Target, a stress-response A/B barrel domain-containing protein from Micrococcaceae: MFYQLVSFTFPEDITSEARTSFEDALRSLPGKIPELEDVRVIRAFDDVNVTGYVSVFASEEDYQRYLEHPDHAPIGVLAESVCSRIRRLLLDDDRPSILASGQQDEQLSQLA

Starting binder, a 112-residue nanobody: EVQLVESGGGLVQAGGSLRLSCVASGIISPNNVMAWYRQPPGNERDWVATILVDNTSYADSVKGRFTVSRDNAKNTLYLQMNSLEPEDTATYYCWDFYKSIWGQGTLVTVSS

A model of the two together, with the target as the first chain:
Amino acid sequence: MFYQLVSFTFPEDITSEARTSFEDALRSLPGKIPELEDVRVIRAFDDVNVTGYVSVFASEEDYQRYLEHPDHAPIGVLAESVCSRIRRLLLDDDRPSILASGQQDEQLSQLA
Amino acid sequence: EVQLVESGGGLVQAGGSLRLSCVASGIISPNNVMAWYRQPPGNERDWVATILVDNTSYADSVKGRFTVSRDNAKNTLYLQMNSLEPEDTATYYCWDFYKSIWGQGTLVTVSS
Repeated sequence: MFYQLVSFTFPEDITSEARTSFEDALRSLPGKIPELEDVRVIRAFDDVNVTGYVSVFASEEDYQRYLEHPDHAPIGVLAESVCSRIRRLLLDDDRPSILASGQQDEQLSQLA
Repeated sequence: EVQLVESGGGLVQAGGSLRLSCVASGIISPNNVMAWYRQPPGNERDWVATILVDNTSYADSVKGRFTVSRDNAKNTLYLQMNSLEPEDTATYYCWDFYKSIWGQGTLVTVSS
């Protein structure tokens, strides 16, 4: 599986309304973009202004198609306007998805 | 049941201005991600602008000329288009991110 791990840092003066709405938009992306197989959007345990984003793709090619998808562009650009900092890490792993219903969410929490 | 209706398109000379409106027929959350797209004749639909609460983002080709705004009391999204160029000729679409719905579009023709 191919993974994009992102940390979104928000300014301290962001409204809860704007932050939650952005996080919910990220959670809805798998239903809109077929190349995006799954996501997790989890607020950081040790930094109240940081949200972790984990996205899963079958391949790097699917990740590139996701970047070009019409529904991605407005969300990607919105991230740059609502966040004060964005850090990204791309991972390629031959193993099955670390995201599944239940147990694999716990593994992602340990990686953050 | 929810519909988006764009209006305000028409024929305008280069350098002119238009204001597009997008009225939603049902209740849309004020924290919804809303956007404007455009489809030039014979081309793909391109992202133009996004709004979430008070955060706005624009395509480079329209920055400084176009302004997106929202009136939550009227369930209406606006696109103020200034300094119009022939390259801005397109059908303009309102887009609701959460409902994954488009309006019917409003045609803007910019003559030289």

The site lies mainly on two helical stretches of the target, one running from Glu17 to Lys32 and the other from Ala73 to Val82, with Pro70 and Asp71 in an adjoining loop. It mixes hydrophobic side chains, such as Phe22, Leu29, Ile75 and Leu78, with polar and charged ones. Residues are numbered sequentially along each chain, not by an antibody scheme.

Nothing here was measured: every structure and every effect on binding is a prediction. Each round made one or two swaps in the reference, meaning the best design up to that point. The first reference was the starting nanobody, which could not be placed on the target with confidence.

Round 1 made p.Asn55Lys in CDR2, and predicted binding improved. The nanobody now had a credible pose, with Lys55 lying against target Ala18 and Val82. Lysine's long hydrocarbon stem may cover these small nonpolar residues while leaving its charge in water. This design became the reference.

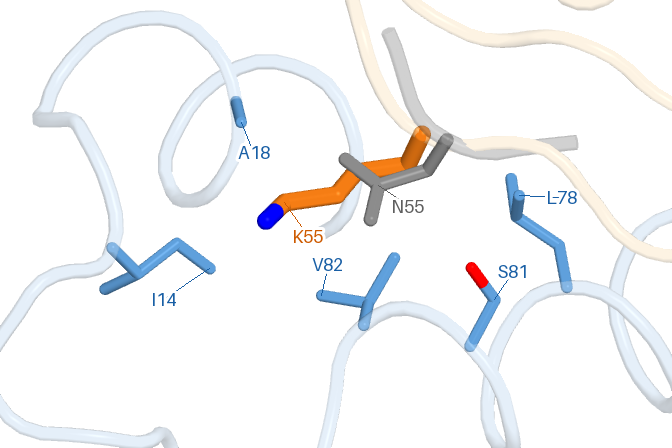
The p.Asn55Lys swap near target Ala18 and Val82, with the old side chain gray, the new one orange and target residues blue. Throughout, dashed lines are the polar contacts of just the one model drawn; the description keeps to bonds found in a majority of the models.

Round 2 tried p.Val53Lys, also in CDR2, and predicted binding was much weaker. Val53 had rested against target Glu17 and Ala18, whereas the variant had no reliable placement. A lysine near a glutamate looks attractive, but a compact side chain may simply fit this spot better.

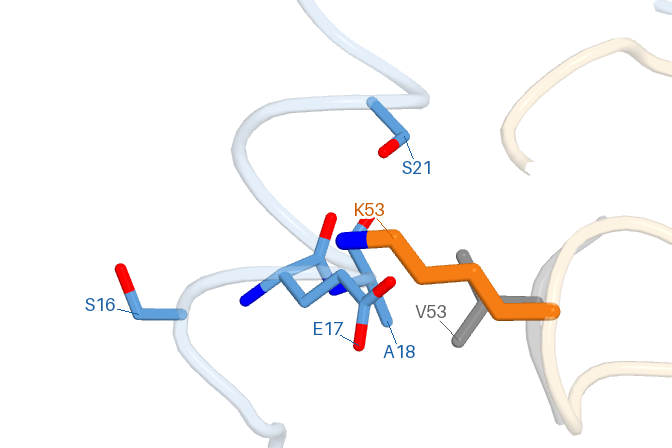
The p.Val53Lys swap, laid onto the earlier pose, with target Glu17 and Ala18.

With p.Leu52Ala in round 3, predicted binding fell sharply. Leu52 of CDR2 had bridged the two helices, touching target Ser21, Phe22 and Leu78. Alanine is probably too short to span that hydrophobic patch, and the pose became uncertain.

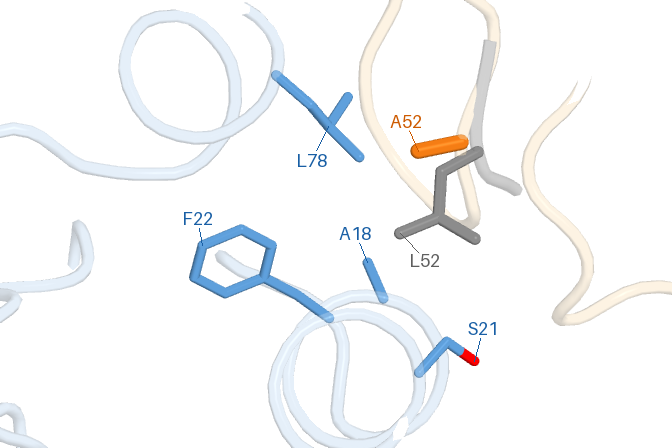
The p.Leu52Ala swap, laid onto the earlier pose, with target Ser21, Phe22 and Leu78.

Round 4 combined p.Ser57Gly + p.Phe97Gln and reduced predicted binding, leaving no dependable pose. Ser57 in CDR2 had touched target Val77 and hydrogen-bonded to its backbone. Phe97 in CDR3 had nestled among target Ala25, Leu29, Lys32 and Ile75, with a backbone hydrogen bond to Lys32. Glutamine seems a poor substitute in such greasy surroundings, but the two swaps could not be judged separately.

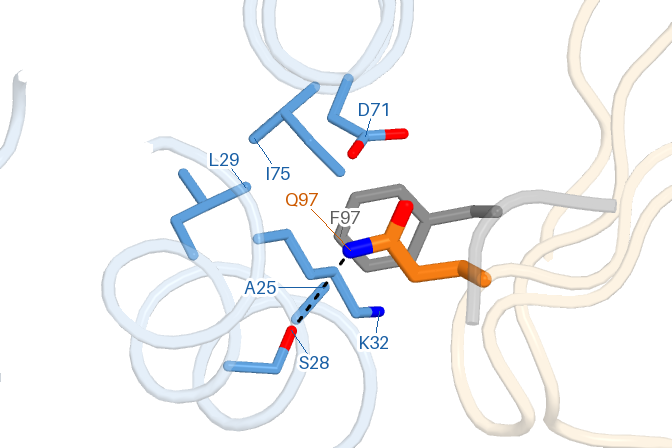
The p.Phe97Gln swap among target Ala25, Leu29, Lys32 and Ile75.

In round 5, p.Thr50Leu gave weaker predicted binding. Thr50 of CDR2 had sat against target Pro74 and Leu78, and with leucine the complex could no longer be modelled confidently. The neighbors are hydrophobic, so the likelier problem was leucine's size or shape.

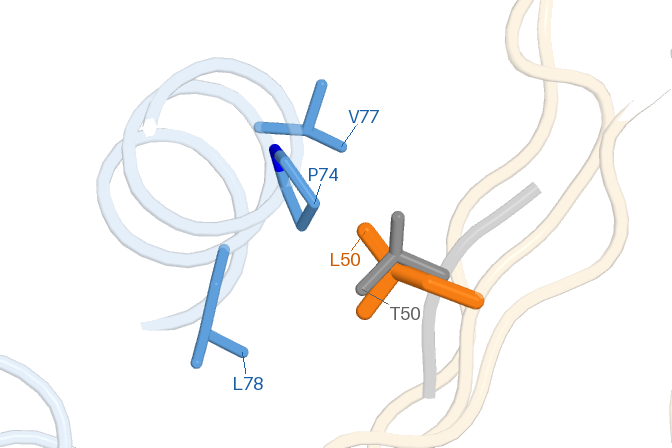
The p.Thr50Leu swap beside target Pro74, Val77 and Leu78.

Round 6 introduced p.Tyr98Asn + p.Ser100Asp in CDR3, and predicted binding was stronger. Tyr98 had leaned on target Ser28 and hydrogen-bonded to the backbone of Ala25, while Asn98 bonded to the backbone of Ser21. Ser100's hydrogen bond to target Lys32 gave way to a simple contact from Asp100, whose negative charge may suit that lysine.

Contacts shifted elsewhere too. Binder Asn31 reached target Glu17, and framework Trp47 met target Ala73 and Pro74. Binder Leu52 left target Ser21, binder Val53 left Glu17, and binder Ser57 lost its hydrogen bond. Both swaps entered the reference, with neither credited alone.

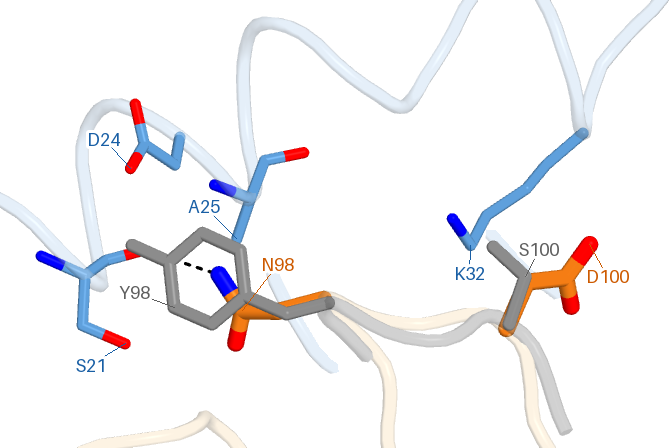
The p.Tyr98Asn + p.Ser100Asp swaps near target Ser21, Ala25 and Lys32, with the old binder laid onto the new pose.

Round 7 brought p.Leu52Arg, which greatly reduced predicted binding. Leu52 was by then surrounded by target Ala18, Phe22, Leu78 and Val82, and arginine left the pose unresolved. Together with the alanine result, this suggested a need for a side chain that is both sizeable and nonpolar.

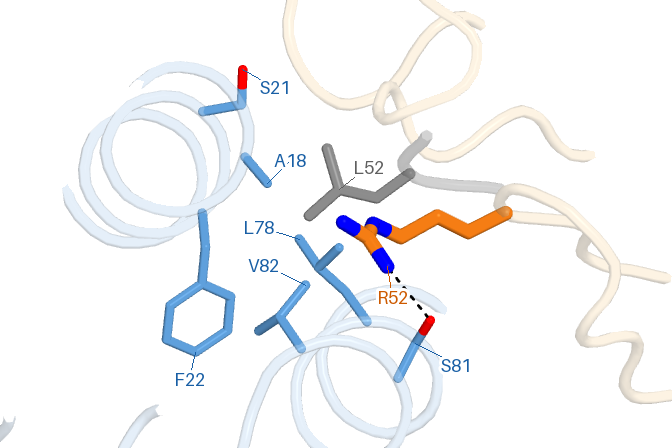
The p.Leu52Arg swap among target Ala18, Phe22, Leu78 and Val82.

For p.Thr50Phe + p.Asp100Gln in round 8, predicted binding was far weaker, with no trustworthy pose. Thr50 had been touching target Pro74 and Leu78, and Asp100 target Lys32. Crowding by the ring, loss of the negative charge or both could have been responsible.

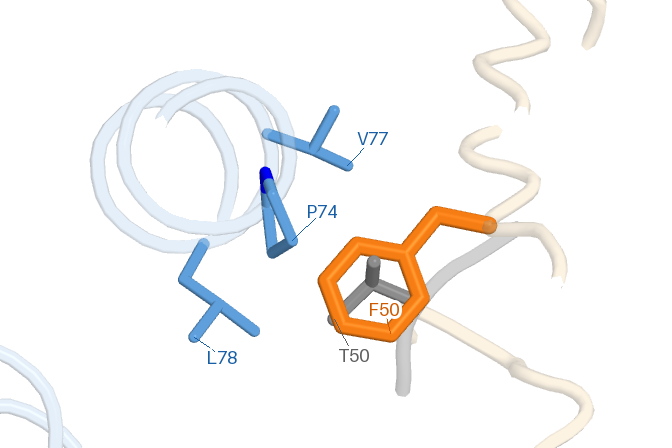
The p.Thr50Phe swap beside target Pro74, Val77 and Leu78.

Round 9 moved to CDR1 with p.Asn31Lys, and predicted binding dropped steeply. Asn31 had rested on target Glu17 while its backbone hydrogen-bonded to target Ser21. The variant could not be placed reliably, so once again a lysine offered near Glu17 brought no benefit.

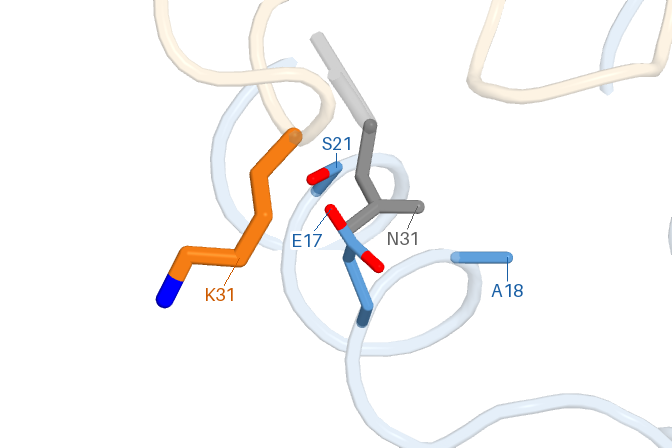
The p.Asn31Lys swap near target Glu17, Ala18 and Ser21.

The swap in round 10, p.Val33Phe, also weakened predicted binding greatly. Val33 of CDR1 had touched target Leu78, and with phenylalanine no clear pose emerged. The ring probably needed more room than this part of the interface offered.

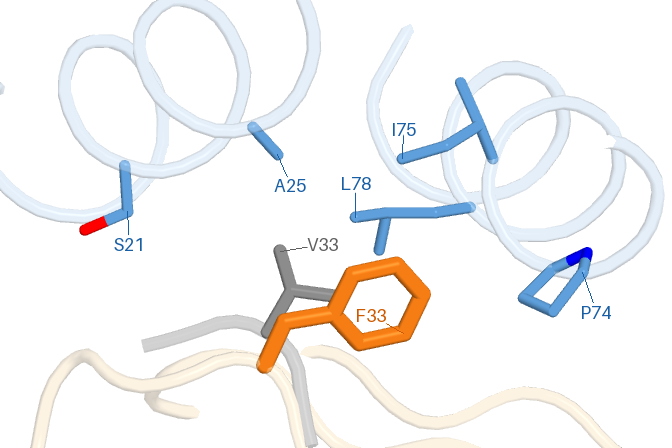
The p.Val33Phe swap near target Pro74, Ile75 and Leu78.

Round 11 tested p.Asn31Leu and left predicted binding much reduced. The pose that had held Asn31 by target Glu17 and Ser21 was no longer well defined. Leucine is close to asparagine in size, which hinted that polarity mattered here as well as length.

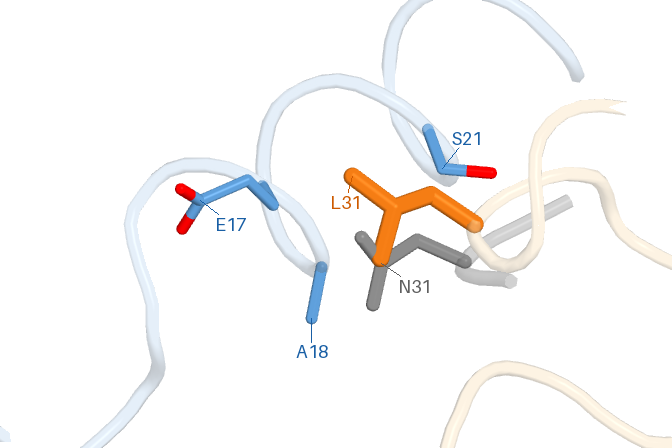
The p.Asn31Leu swap near target Glu17, Ala18 and Ser21.

Round 12 took p.Ser57Gly on its own, and predicted binding improved. Serine had lain against target Val77, which glycine only grazed, so the contacts do not explain the gain. The swap joined the reference. It also cast suspicion on p.Phe97Gln in round 4, though Ser57 had still had a hydrogen bond to lose at that stage.

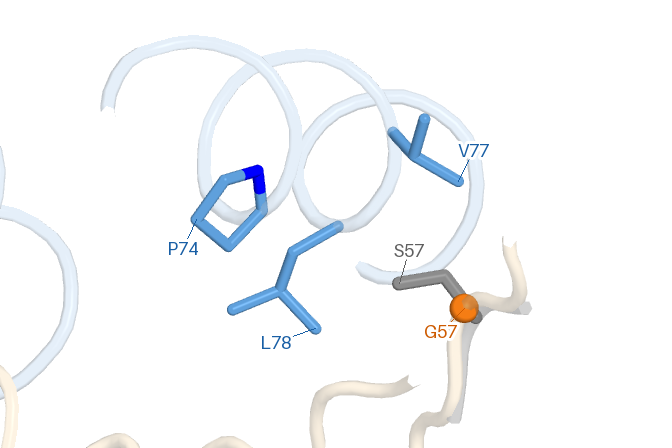
The p.Ser57Gly swap beside target Pro74, Val77 and Leu78.

In round 13, p.Asn98Tyr restored the original residue, and predicted binding was much weaker. Tyrosine returned to target Ser28 and the Ala25 backbone, giving up asparagine's bond to the Ser21 backbone. Binder Leu52 and Val53 picked up contacts, but binder Asn31 lost its bond to target Ser21, and framework Tyr37 lost hold of target Asp71 and Pro74. This single swap showed that Asn98 mattered in the model, perhaps because its small side chain lets the whole nanobody seat differently.

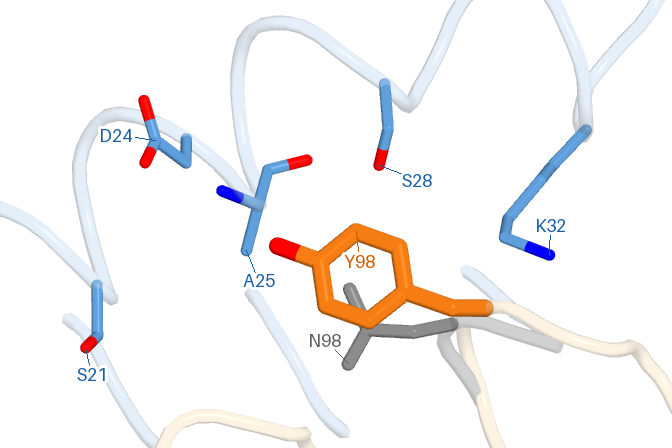
The p.Asn98Tyr swap near target Ser21, Ala25 and Ser28, with the old binder laid onto the new pose.

Round 14 repeated p.Leu52Ala on the newer reference and reduced predicted binding. This time a pose survived, but it shifted. Leucine had touched target Phe22 and Leu78, while alanine met Val77 and Leu78 and made a backbone hydrogen bond to Ser81. Binder Asn31 traded target Glu17 and Ser21 for Ala18, among other rearrangements. The new contacts apparently did not make up for those lost, including leucine's reach to Phe22.

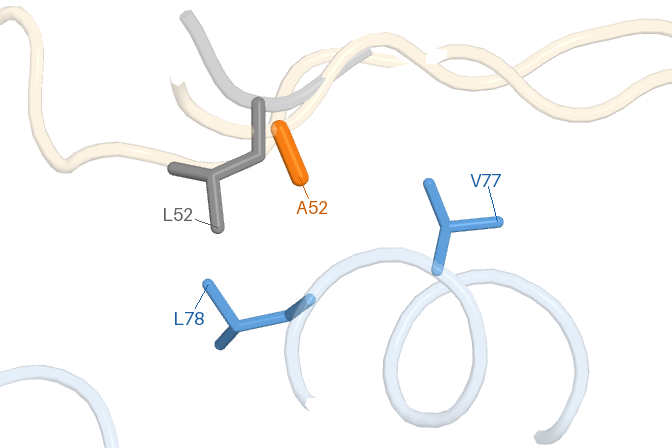
The p.Leu52Ala swap with target Val77 and Leu78, the old binder laid onto the new pose.

Round 15 revisited p.Asn31Leu, and predicted binding was weaker. Leucine kept both the contact with target Glu17 and the backbone bond to Ser21, although binder Tyr37 slipped away from target Pro74. The local contacts say little about the loss, but a nonpolar group beside a glutamate is a plausible cost.

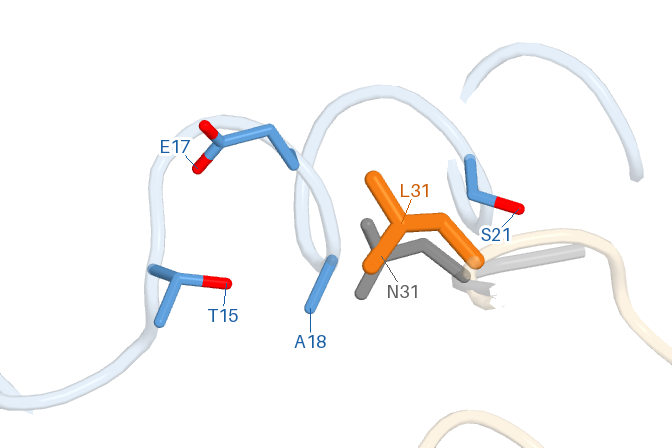
The p.Asn31Leu swap near target Thr15, Glu17, Ala18 and Ser21.

With p.Asn32Asp in round 16 came stronger predicted binding. This CDR1 residue only brushed target Ser21, before and after. The new contact appeared elsewhere, as a hydrogen bond from the backbone of binder Thr56 to target Ser81. The benefit may therefore have been indirect, through loop shape or charge, and Asp32 was carried forward.

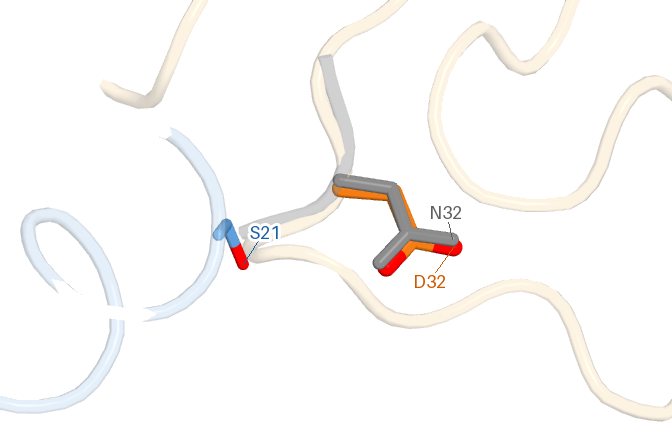
The p.Asn32Asp swap beside target Ser21.

Round 17 returned to p.Thr50Leu, and predicted binding was greatly reduced. Threonine had touched target Leu78, and leucine reached Pro74 as well. Binder Val53 gained target Ala18, but binder Phe97 lost Pro74. The larger side chain may have won its extra contact at the expense of the fit of CDR3.

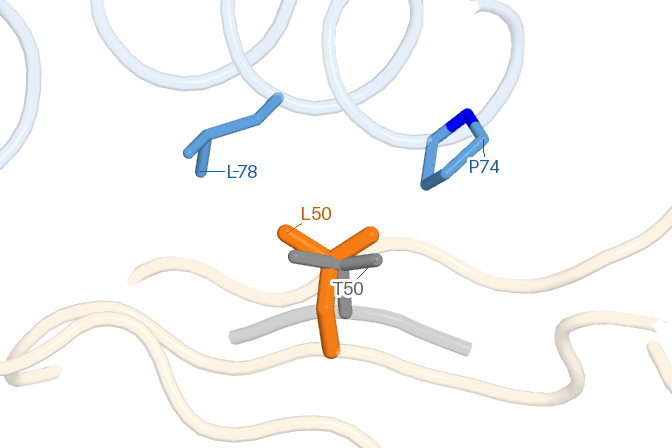
The p.Thr50Leu swap against target Pro74 and Leu78.

Round 18 made p.Val33His, and predicted binding was far weaker. Histidine extended valine's contact with target Leu78 to Pro74 and Ile75, and binder Leu52 and Val53 also gained contacts. However, the hydrogen bonds from binder Tyr37 to target Asp71 and from binder Thr56 to target Ser81 disappeared. Like phenylalanine, this ring was probably too bulky for the position.

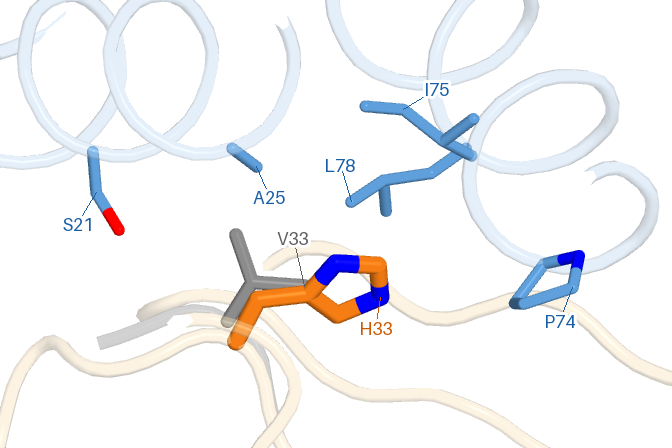
The p.Val33His swap near target Pro74, Ile75 and Leu78.

The best design overall was the reference from round 16, carrying p.Asn32Asp + p.Asn55Lys + p.Ser57Gly + p.Tyr98Asn + p.Ser100Asp. Its predicted binding was much stronger than that of the starting nanobody, and its interface was modelled with confidence.

Final sequence: EVQLVESGGGLVQAGGSLRLSCVASGIISPNDVMAWYRQPPGNERDWVATILVDKTGYADSVKGRFTVSRDNAKNTLYLQMNSLEPEDTATYYCWDFNKDIWGQGTLVTVSS

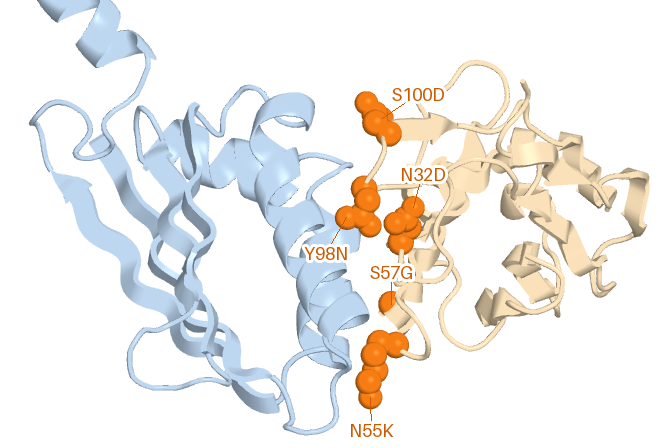
The whole final complex, with the target pale blue, the binder pale orange and side chains that differ from the start as orange spheres.

For this target, the predictions favor a hydrophobic core with closely matched side-chain sizes. Binder position 52 suits leucine, which covers target Ala18, Phe22 and Leu78, while positions 33 and 50 suit small branched residues, valine and threonine, against that same Leu78. Binder Phe97 fills a second patch formed by target Ala25, Leu29, Lys32, Pro74 and Ile75, though it was never swapped alone. Binder Trp47 and Trp95 add aromatic contacts that went untested.

Around that core, the predictions favor asparagine at binder positions 31 and 98, both hydrogen-bonded to target Ser21, and lysine at 55 over target Ser81 and Val82. Binder Tyr37 bonds to target Pro70 and Asp71, and the backbone of binder Thr56 to Ser81. Asp32 and Gly57 in the binder helped with little direct contact, while Asp100 was never tested alone.

The changes to avoid, by the same predictions, are extra bulk at binder positions 33, 50 and 98, a shortened or charged side chain at 52, leucine at 31, and lysine at 31 or 53, however inviting target Glu17 looks. A side chain that touched more of the target often fared worse when it disturbed contacts elsewhere.